# Side-chain replacements in a nanobody modelled against a peptidase inhibitor family I36 protein

The target is a peptidase inhibitor family I36 protein from Spongiactinospora rosea, possibly a single domain of it.

Target sequence: MRSTMKRAGLVAAALVAGLLTFPGTPNAFGGDCTHFGSPGYAQVYTDTTYGGDCFEWLNGHYNAALPSYVRYKVSSLRSWASKPGETVFLHSNRDGLTFQVVAGEAWAAVPGWFNDKADFAG

Starting nanobody, numbered sequentially like the target: QVQLQESGGGLVQPGGSLRLSCTASESIDSFNAMGWYRQISGKERELVARIFRDLGDIDYSDSVKGRFTITRDNTKNTVYLQMNSLKRGDTAVYYCNAFSFIRGKATNIWGQGTQVTVSS

Predicted starting complex, target first:
Amino acid sequence: MRSTMKRAGLVAAALVAGLLTFPGTPNAFGGDCTHFGSPGYAQVYTDTTYGGDCFEWLNGHYNAALPSYVRYKVSSLRSWASKPGETVFLHSNRDGLTFQVVAGEAWAAVPGWFNDKADFAG
Amino acid sequence: QVQLQESGGGLVQPGGSLRLSCTASESIDSFNAMGWYRQISGKERELVARIFRDLGDIDYSDSVKGRFTITRDNTKNTVYLQMNSLKRGDTAVYYCNAFSFIRGKATNIWGQGTQVTVSS
């Protein structure tokens, strides 16, 4: 499922895969990309220009590690706006770096200082 | 304020084993990740191993993969590092870390460190 081919059209079925919470922890929603163009979703990709594997979450509802198939591999991203001023945060804990994307932005290539470094999203 | 208490460091011969423990003063369920970093004399602190709360997977540095094992016991608020086949290059101060990233805010809690010395 981690192929680059999920970008064709809107897929109505959503699977919140890869979001495991222990008892008593806040829920997080993320999974393989199926909500292309859907308001409120953030999507990260392992290749530039929205290629490679893709992981998505509902913005504001995911504060967790990126799954291993995209961790340390994020090279492009999209933020599908849900509210004015809403921000997508990616973090590299290894390097102490945070990359901030405003709602509605798309980055066909993340800046070199952050490329392939993200391990958390929130 | 959460505190992390490490134990289990010491002197060991090459090829030997040690088990490090890190106990948190509060529930470890409140952190996105816990793990171990080390500082080899004259170098920057580097990741050794960490376990992610939500996905349960583990991130090992290449230099320890296959030799070290991290485990987590939520009922004891404790993370362990089993270090096998120790080499002189593993000599370092080992630090426990607890990490959260929530709405753009990164929080790191560090232990005071425990010395591991492989017989030189």
């Amino acid at each position: 499922m981690r192929s680059t081919m999920k970008r064709a059209g809107l897929v109505a079925a959503a699977l919140v895969a890869g979001l495991l919470t222990f008892p008593g922890t806040p829920n997080a929603f993320g999974g393989d990309c199926t909500h292309f163009g859907s308001p409120g979703y953030a999507q990260v990709y392992t290749d530039t220009t929205y290629g490679g594997d893709c992981f998505e979450w509902l913005n504001g509802h995911y504060n967790a590690a990126l799954p291993s198939y995209v961790r340390y591999k994020v090279s492009s991203l999209r933020s599908w706006a849900s509210k004015p001023g809403e921000t997508v945060f990616l973090h590299s804990n290894r390097d102490g770096l945070t990359f901030q994307v405003v709602a509605g932005e798309a980055w066909a290539a993340v800046p070199g200082w952050f490329n392939d470094k993200a391990d958390f999203a929130g | 304020q959460v505190q992390l208490q490490e134990s289990g460091g010491g002197l060991v011969q090459p090829g030997g084993s040690l088990r490090l423990s890190c106990t948190a003063s509060e529930s470890i369920d409140s952190f996105n990740a816990m793990g171990w970093y080390r500082q080899i004399s004259g170098k920057e602190r580097e990741l050794v191993a960490r376990i992610f709360r939500d996905l349960g997977d583990i991130d090992y540095s290449d230099s320890v993969k296959g030799r070290f094992t991290i485990t987590r016991d939520n009922t004891k608020n404790t993370v362990y590092l089993q270090m096998n086949s120790l080499k002189r290059g593993d000599t370092a101060v080992y630090y426990c870390n607890a990490f959260s990233f929530i709405r753009g805010k990164a929080t790191n809690i560090w232990g005071q460190g425990t010395q591991v010395t492989v017989s030189s």

Every structure and outcome here reflects a computed view of the interface, with nothing measured in a laboratory.

## 1. D59Y

The starting design is the first template. Its D59, in CDR2, lies against target Y72 and hydrogen-bonds to it. In short, the prediction for D59Y is much worse. The variant has no reliable binding pose, possibly because a bulky, neutral ring cannot reproduce the carboxylate's bond to the tyrosine.

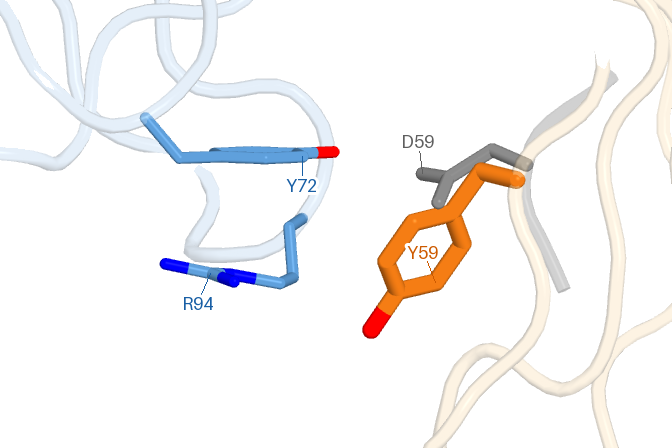
D59Y near target Y72 and R94, with the old side chain in gray, the new one in orange and target residues in blue. The close-ups each come from a single predicted structure, whose polar contacts are dashed; the text counts only contacts that most of the models share.

## 2. L55I

Binder L55, in CDR2, rests on target P67. The predicted outcome of L55I for engagement of the target is essentially no change, and the template keeps leucine. Isoleucine contacts target A65 instead, apparently trading one small nonpolar contact for another on the same loop.

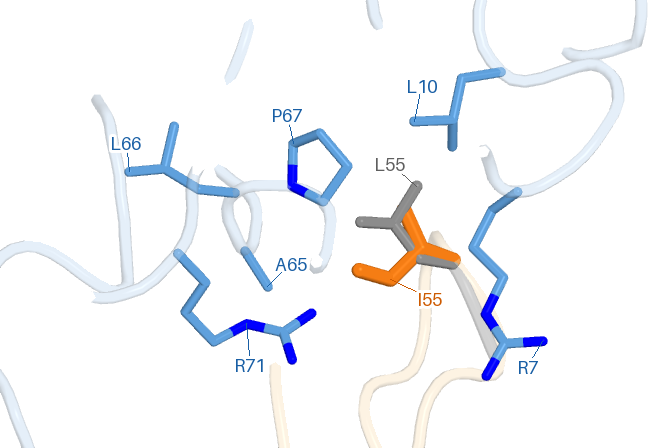
L55I near target A65, L66 and P67, with the old binder laid onto the new pose.

## 3. F101P

Binder F101, in CDR3, covers a largely nonpolar patch formed by target F89, L90, H91, T98, F120, A121 and G122. On this prediction, F101P would make binding far weaker. No dependable pose emerges. Proline probably fills too little of the patch, and its ring may also distort the CDR3 backbone.

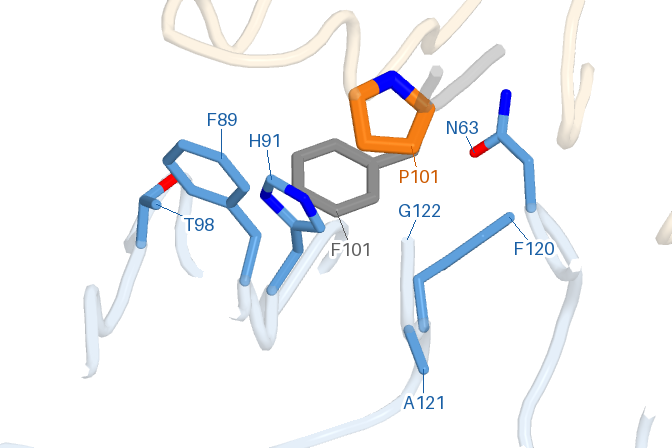
F101P beside target F89, H91, F120 and G122.

## 4. N32Y

In CDR1, binder N32 hydrogen-bonds to the backbone of target N63 and touches target F120. The modelled verdict on N32Y is much worse. The binder can no longer be placed with confidence, which suggests that a large ring cannot substitute for a compact amide so close to the target's main chain.

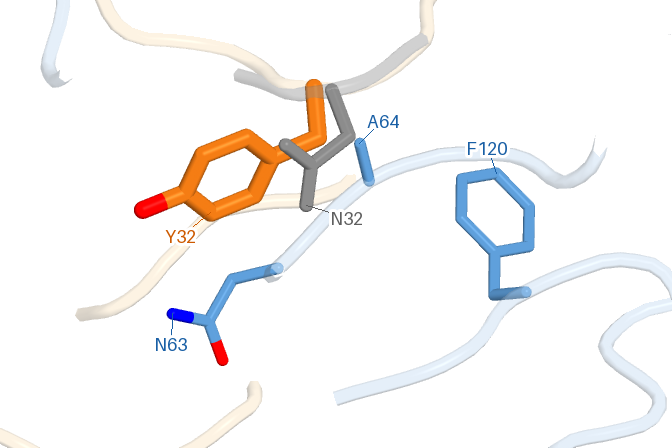
N32Y near target N63, A64 and F120, with the variant laid onto the earlier pose.

## 5. G104K

Binder G104, in CDR3, only grazes target F89 and G122. For engagement of the target, G104K brings a large predicted loss. The complex is left uncertain, and such faint contacts do not explain why. The loop may need glycine's backbone freedom, or it may lack room for a long, charged side chain.

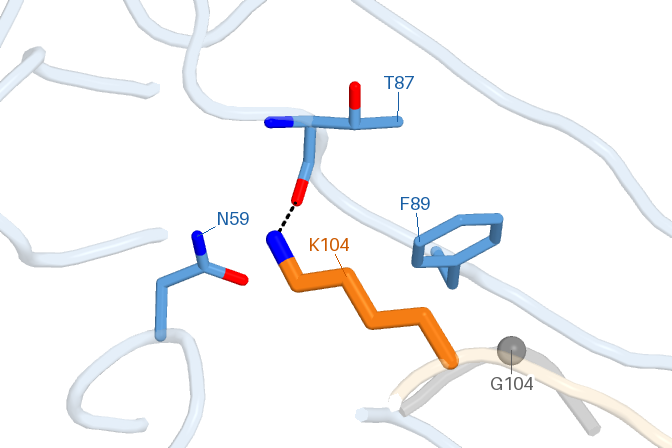
G104K near target N59, T87 and F89.

## 6. D59S

This step returns to binder D59 and its hydrogen bond with target Y72, now with a small polar replacement. By this prediction, D59S would weaken binding sharply. Serine, like tyrosine, yields no trustworthy pose, so excess bulk cannot account for both results. The position more likely needs aspartate's charge or its hydrogen-bonding geometry.

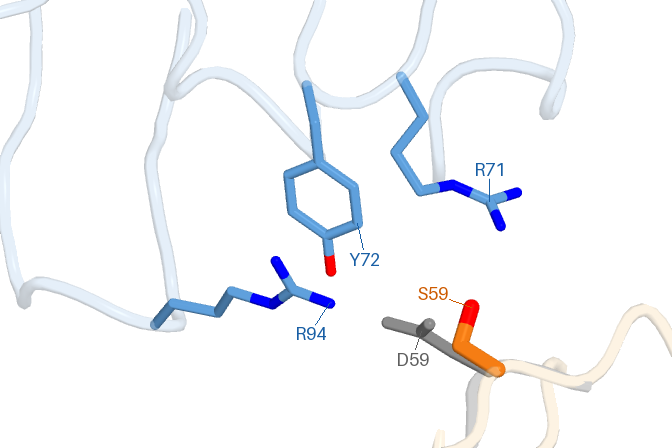
D59S near target R71, Y72 and R94, with the variant laid onto the earlier pose.

## 7. R50G

Binder R50, in CDR2, forms a salt bridge with target D119 and a hydrogen bond with target Y72. Put briefly, R50G is predicted to be far worse. No well-defined complex remains. Glycine can make neither side-chain interaction, and the likely cost is a charged anchor that links a target strand to a target loop.

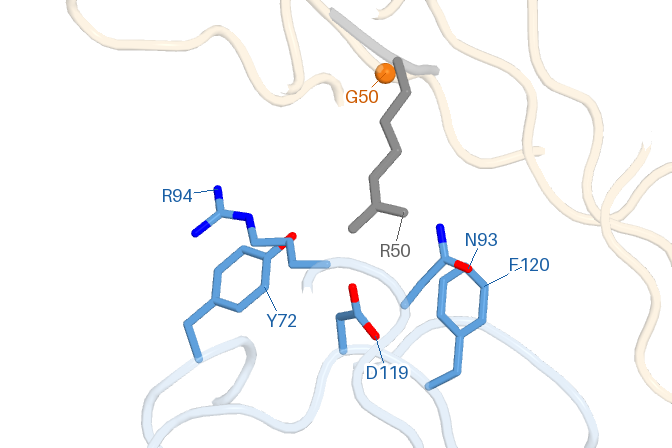
R50G near target Y72, D119 and F120, with the variant laid onto the earlier pose.

## 8. F101L

Leucine replaces binder F101, whose ring spans the target patch around F89, H91 and F120. The predicted outcome for engagement is an improvement, and the F101L variant becomes the template.

L101 retains target H91, F120 and G122 and adds N63, while giving up F89, L90, T98 and A121. Elsewhere, binder G104 gains a main-chain hydrogen bond with target G122, framework L47 meets target R94, and binder R50 bonds to target N93. Binder F99 and A106 lose contact with target H91, and binder I102 with target N63. A smaller side chain that is still hydrophobic plausibly lets CDR3 settle into a better fit.

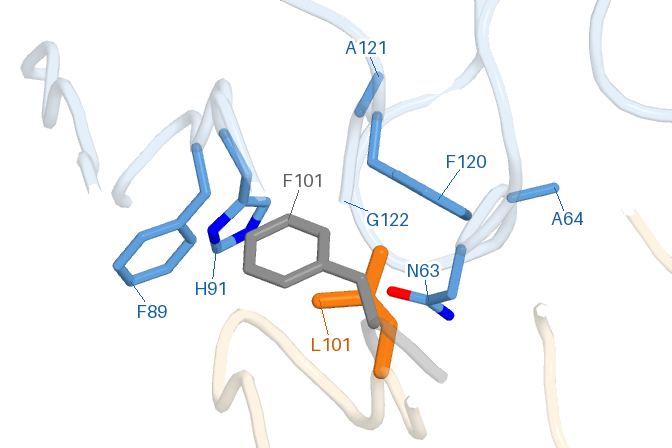
F101L among target N63, F89, H91, F120 and G122.

## 9. D57S

In the F101L template, CDR2 residue D57 makes a salt bridge with target R71. On this prediction, D57S would make binding much weaker. The variant lacks a credible pose. Serine is polar but uncharged, so the result points to the charge pairing with arginine as the important feature.

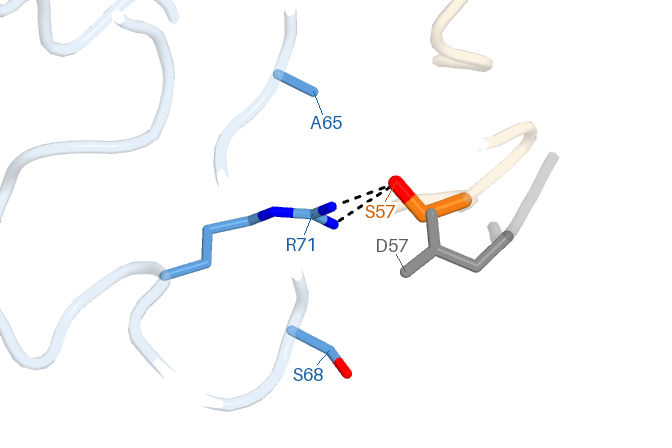
D57S near target A65, S68 and R71.

## 10. N108K

Binder N108, in CDR3, hydrogen-bonds to target N93. In brief, the computed result for N108K is far worse. The binder's position becomes unresolved. Asparagine can both donate and accept hydrogen bonds, whereas the longer, charged lysine only donates and probably cannot preserve this close pairing.

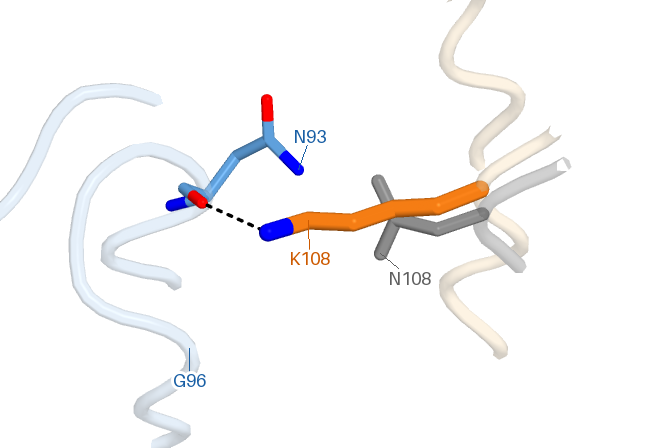
N108K near target N93 and G96.

## 11. L101A

The template's L101 sits against target N63, H91, F120 and G122. The modelled outcome of L101A for engagement is a large loss. No reliable arrangement is found, probably because a methyl group leaves the hydrophobic patch underfilled. The benefit of leucine over phenylalanine therefore seems to involve more than being smaller.

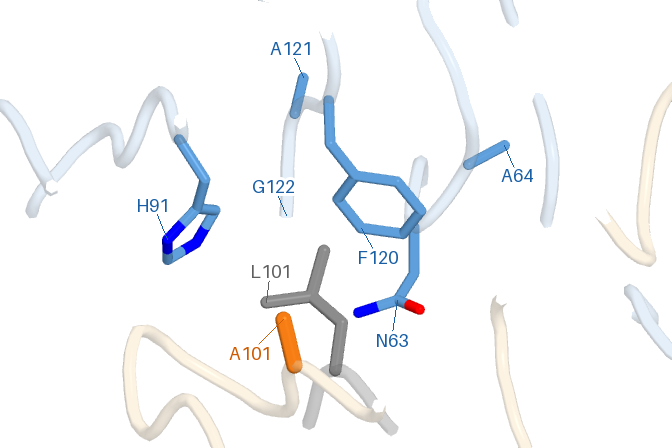
L101A among target N63, H91, F120 and G122.

## 12. F99Y

Binder F99, in CDR3, contacts target N93 and F120. This prediction has F99Y making binding weaker, and the template keeps phenylalanine. Tyrosine touches the same residues, so the contacts do not explain the loss. One possibility is that its hydroxyl is partly buried without a hydrogen-bonding partner.

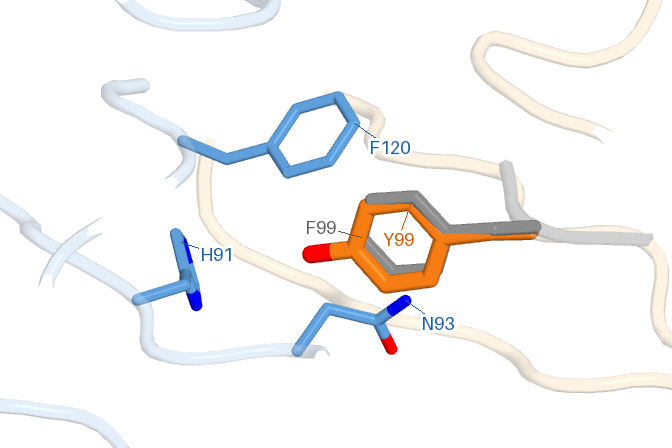
F99Y beside target H91, N93 and F120.

## 13. L101V

Valine shortens binder L101, the side chain facing target N63, H91, F120 and G122. In a word, the prediction is worse, and leucine stays.

V101 still meets target H91, F120 and G122, and its backbone bonds to target N63. Binder Y37 gains a hydrogen bond to the backbone of target N93, and binder R50 now lies against that residue. However, binder N32 and R103 lose their hydrogen bonds to target N63, and binder G104 loses its bond to target G122. The shorter, β-branched side chain appears to hold the loops in a less favorable position.

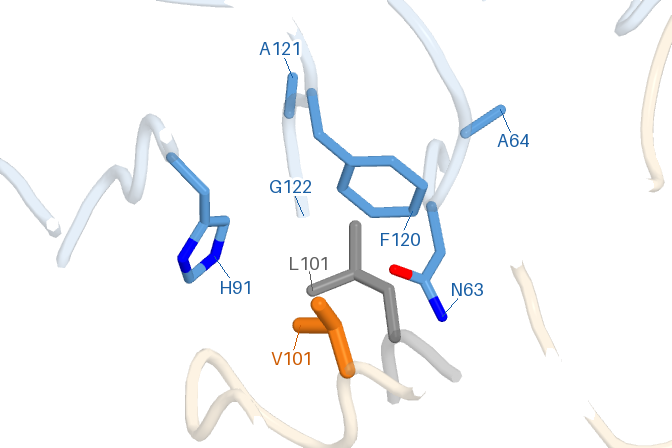
L101V among target N63, H91, F120 and G122.

## 14. L101H

This replacement puts an imidazole ring where binder L101 meets target H91, F120 and their neighbors. The predicted effect on engagement is a severe loss. The variant has no convincing pose. Histidine is close to leucine in size, so its polarity and flat shape are the likelier causes.

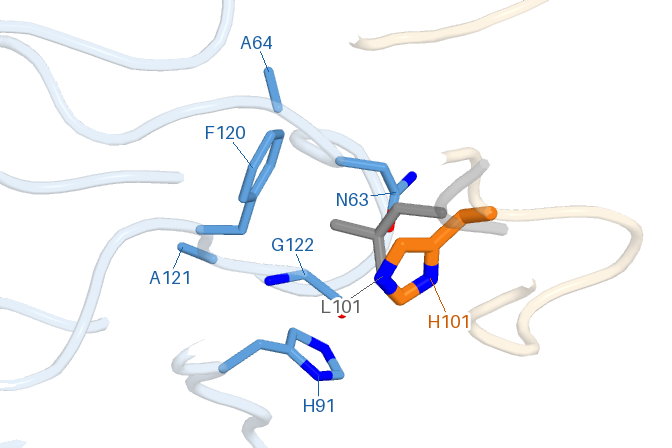
L101H near target H91, F120 and G122, with the variant laid onto the earlier pose.

## 15. L101Y

Tyrosine restores a six-membered ring at binder position 101, where leucine contacts target N63, H91, F120 and G122. As predicted here, L101Y would make binding far weaker. The complex is again poorly defined. Since the starting phenylalanine is accommodated, the added hydroxyl is the probable obstacle, through either its polarity or its extra length.

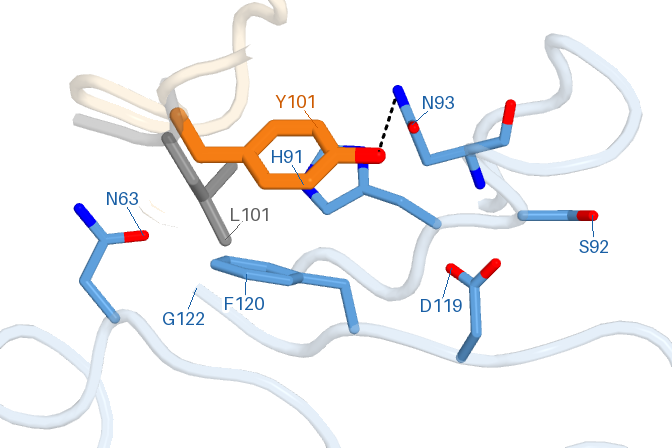
L101Y near target N63, H91, D119 and F120.

## 16. G56D

Binder G56, in CDR2, makes only marginal contact with target P23. In a word, G56D is predicted to be better, and F101L+G56D becomes the template.

D56 hydrogen-bonds to the backbone of target T4 and lies against target K6. Binder L55 gains contact with target M5 and binder D57 with target S3, while binder R50 loses its bond to target N93. The aspartate appears to help recruit the target's N-terminal segment, offering a hydrogen-bond acceptor and a negative charge near a lysine.

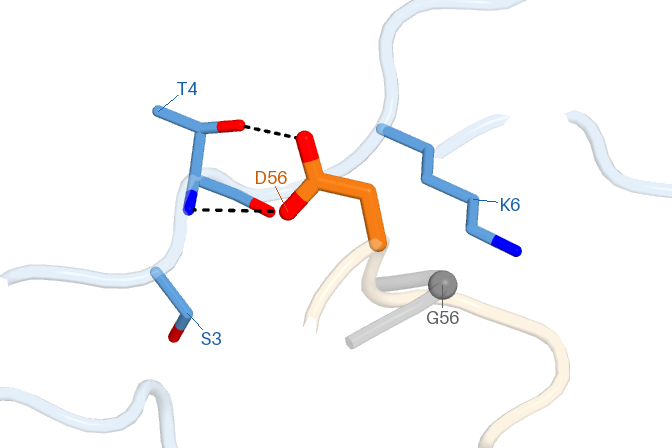
G56D beside target S3, T4 and K6, with the old binder laid onto the new pose.

## 17. R103G

In the F101L+G56D template, CDR3 residue R103 only brushes target N63 and F89. The computed outcome of R103G for engagement is no appreciable change, and the template keeps arginine. Glycine skims the same residues, which suggests that the arginine side chain contributes little.

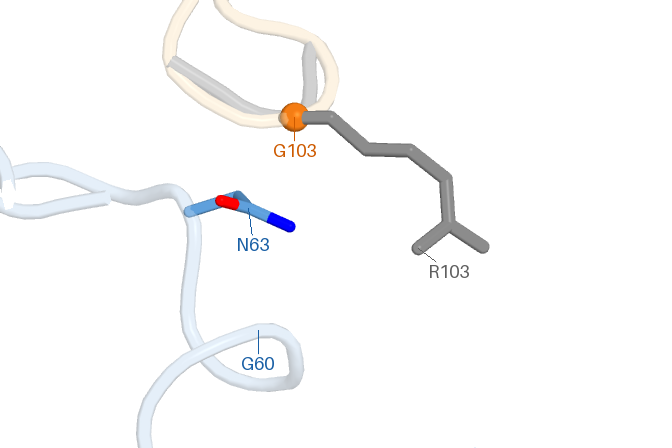
R103G near target G60 and N63.

## 18. R103K

Lysine preserves the positive charge of binder R103, which lies at the fringe of target N63 and F89. On this prediction, R103K would leave binding about the same, so the template is unchanged. K103 hydrogen-bonds to target N63 through its backbone, an interaction that needs no particular side chain and is consistent with the tolerance of glycine.

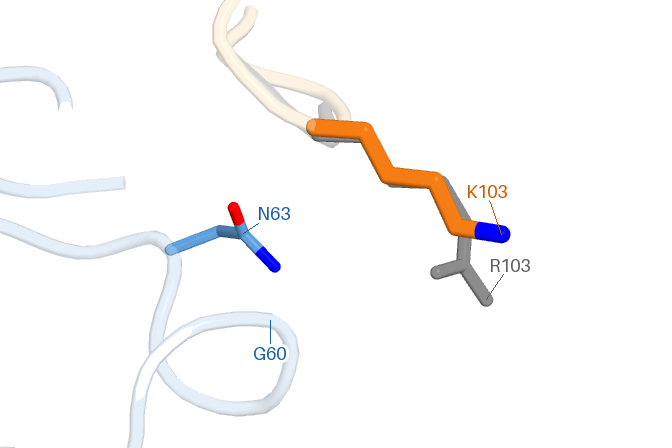
R103K near target G60 and N63.

## The resulting design

The best design is F101L+G56D. It is predicted to engage the target far better than the starting nanobody, although confidence in its modelled interface is only moderate.

Final sequence: QVQLQESGGGLVQPGGSLRLSCTASESIDSFNAMGWYRQISGKERELVARIFRDLDDIDYSDSVKGRFTITRDNTKNTVYLQMNSLKRGDTAVYYCNAFSLIRGKATNIWGQGTQVTVSS

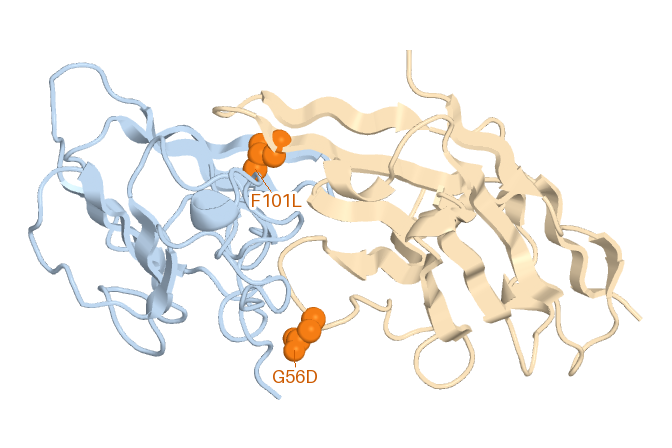
The final complex, with the target in pale blue, the binder in pale orange and the side chains from F101L+G56D as orange spheres.

## What the predictions favor

Against the target's strand residues H91 and F120, the predictions favor a medium-sized, nonpolar side chain at binder position 101. Leucine does best, phenylalanine is workable and valine falls short of leucine, while alanine, proline, histidine and tyrosine are strongly disfavored. Nearby, binder position 99 prefers phenylalanine to tyrosine.

Around this patch, they favor keeping a set of polar partners: binder R50 with target D119 and Y72, binder D57 with target R71, binder D59 with target Y72, binder N32 with the target N63 backbone, and binder N108 with target N93. Every replacement tried at these positions causes a large predicted loss, as does lysine in place of binder G104.

Aspartate is favored over glycine at binder position 56, beside the target's N-terminus. In the final model, the backbones of binder F52, D54 and L55 also bond to target K6, although framework R72 places a like charge near that lysine. Chain ends are often flexible, so these contacts merit caution. Binder positions 55 and 103 tolerate the replacements tried, without predicted gain.

Overall, the predictions favor a snug hydrophobic fit at position 101 surrounded by matched charges and short polar side chains. They argue against removing those charges, adding bulk at positions 32 and 104, or placing polar rings on the hydrophobic patch.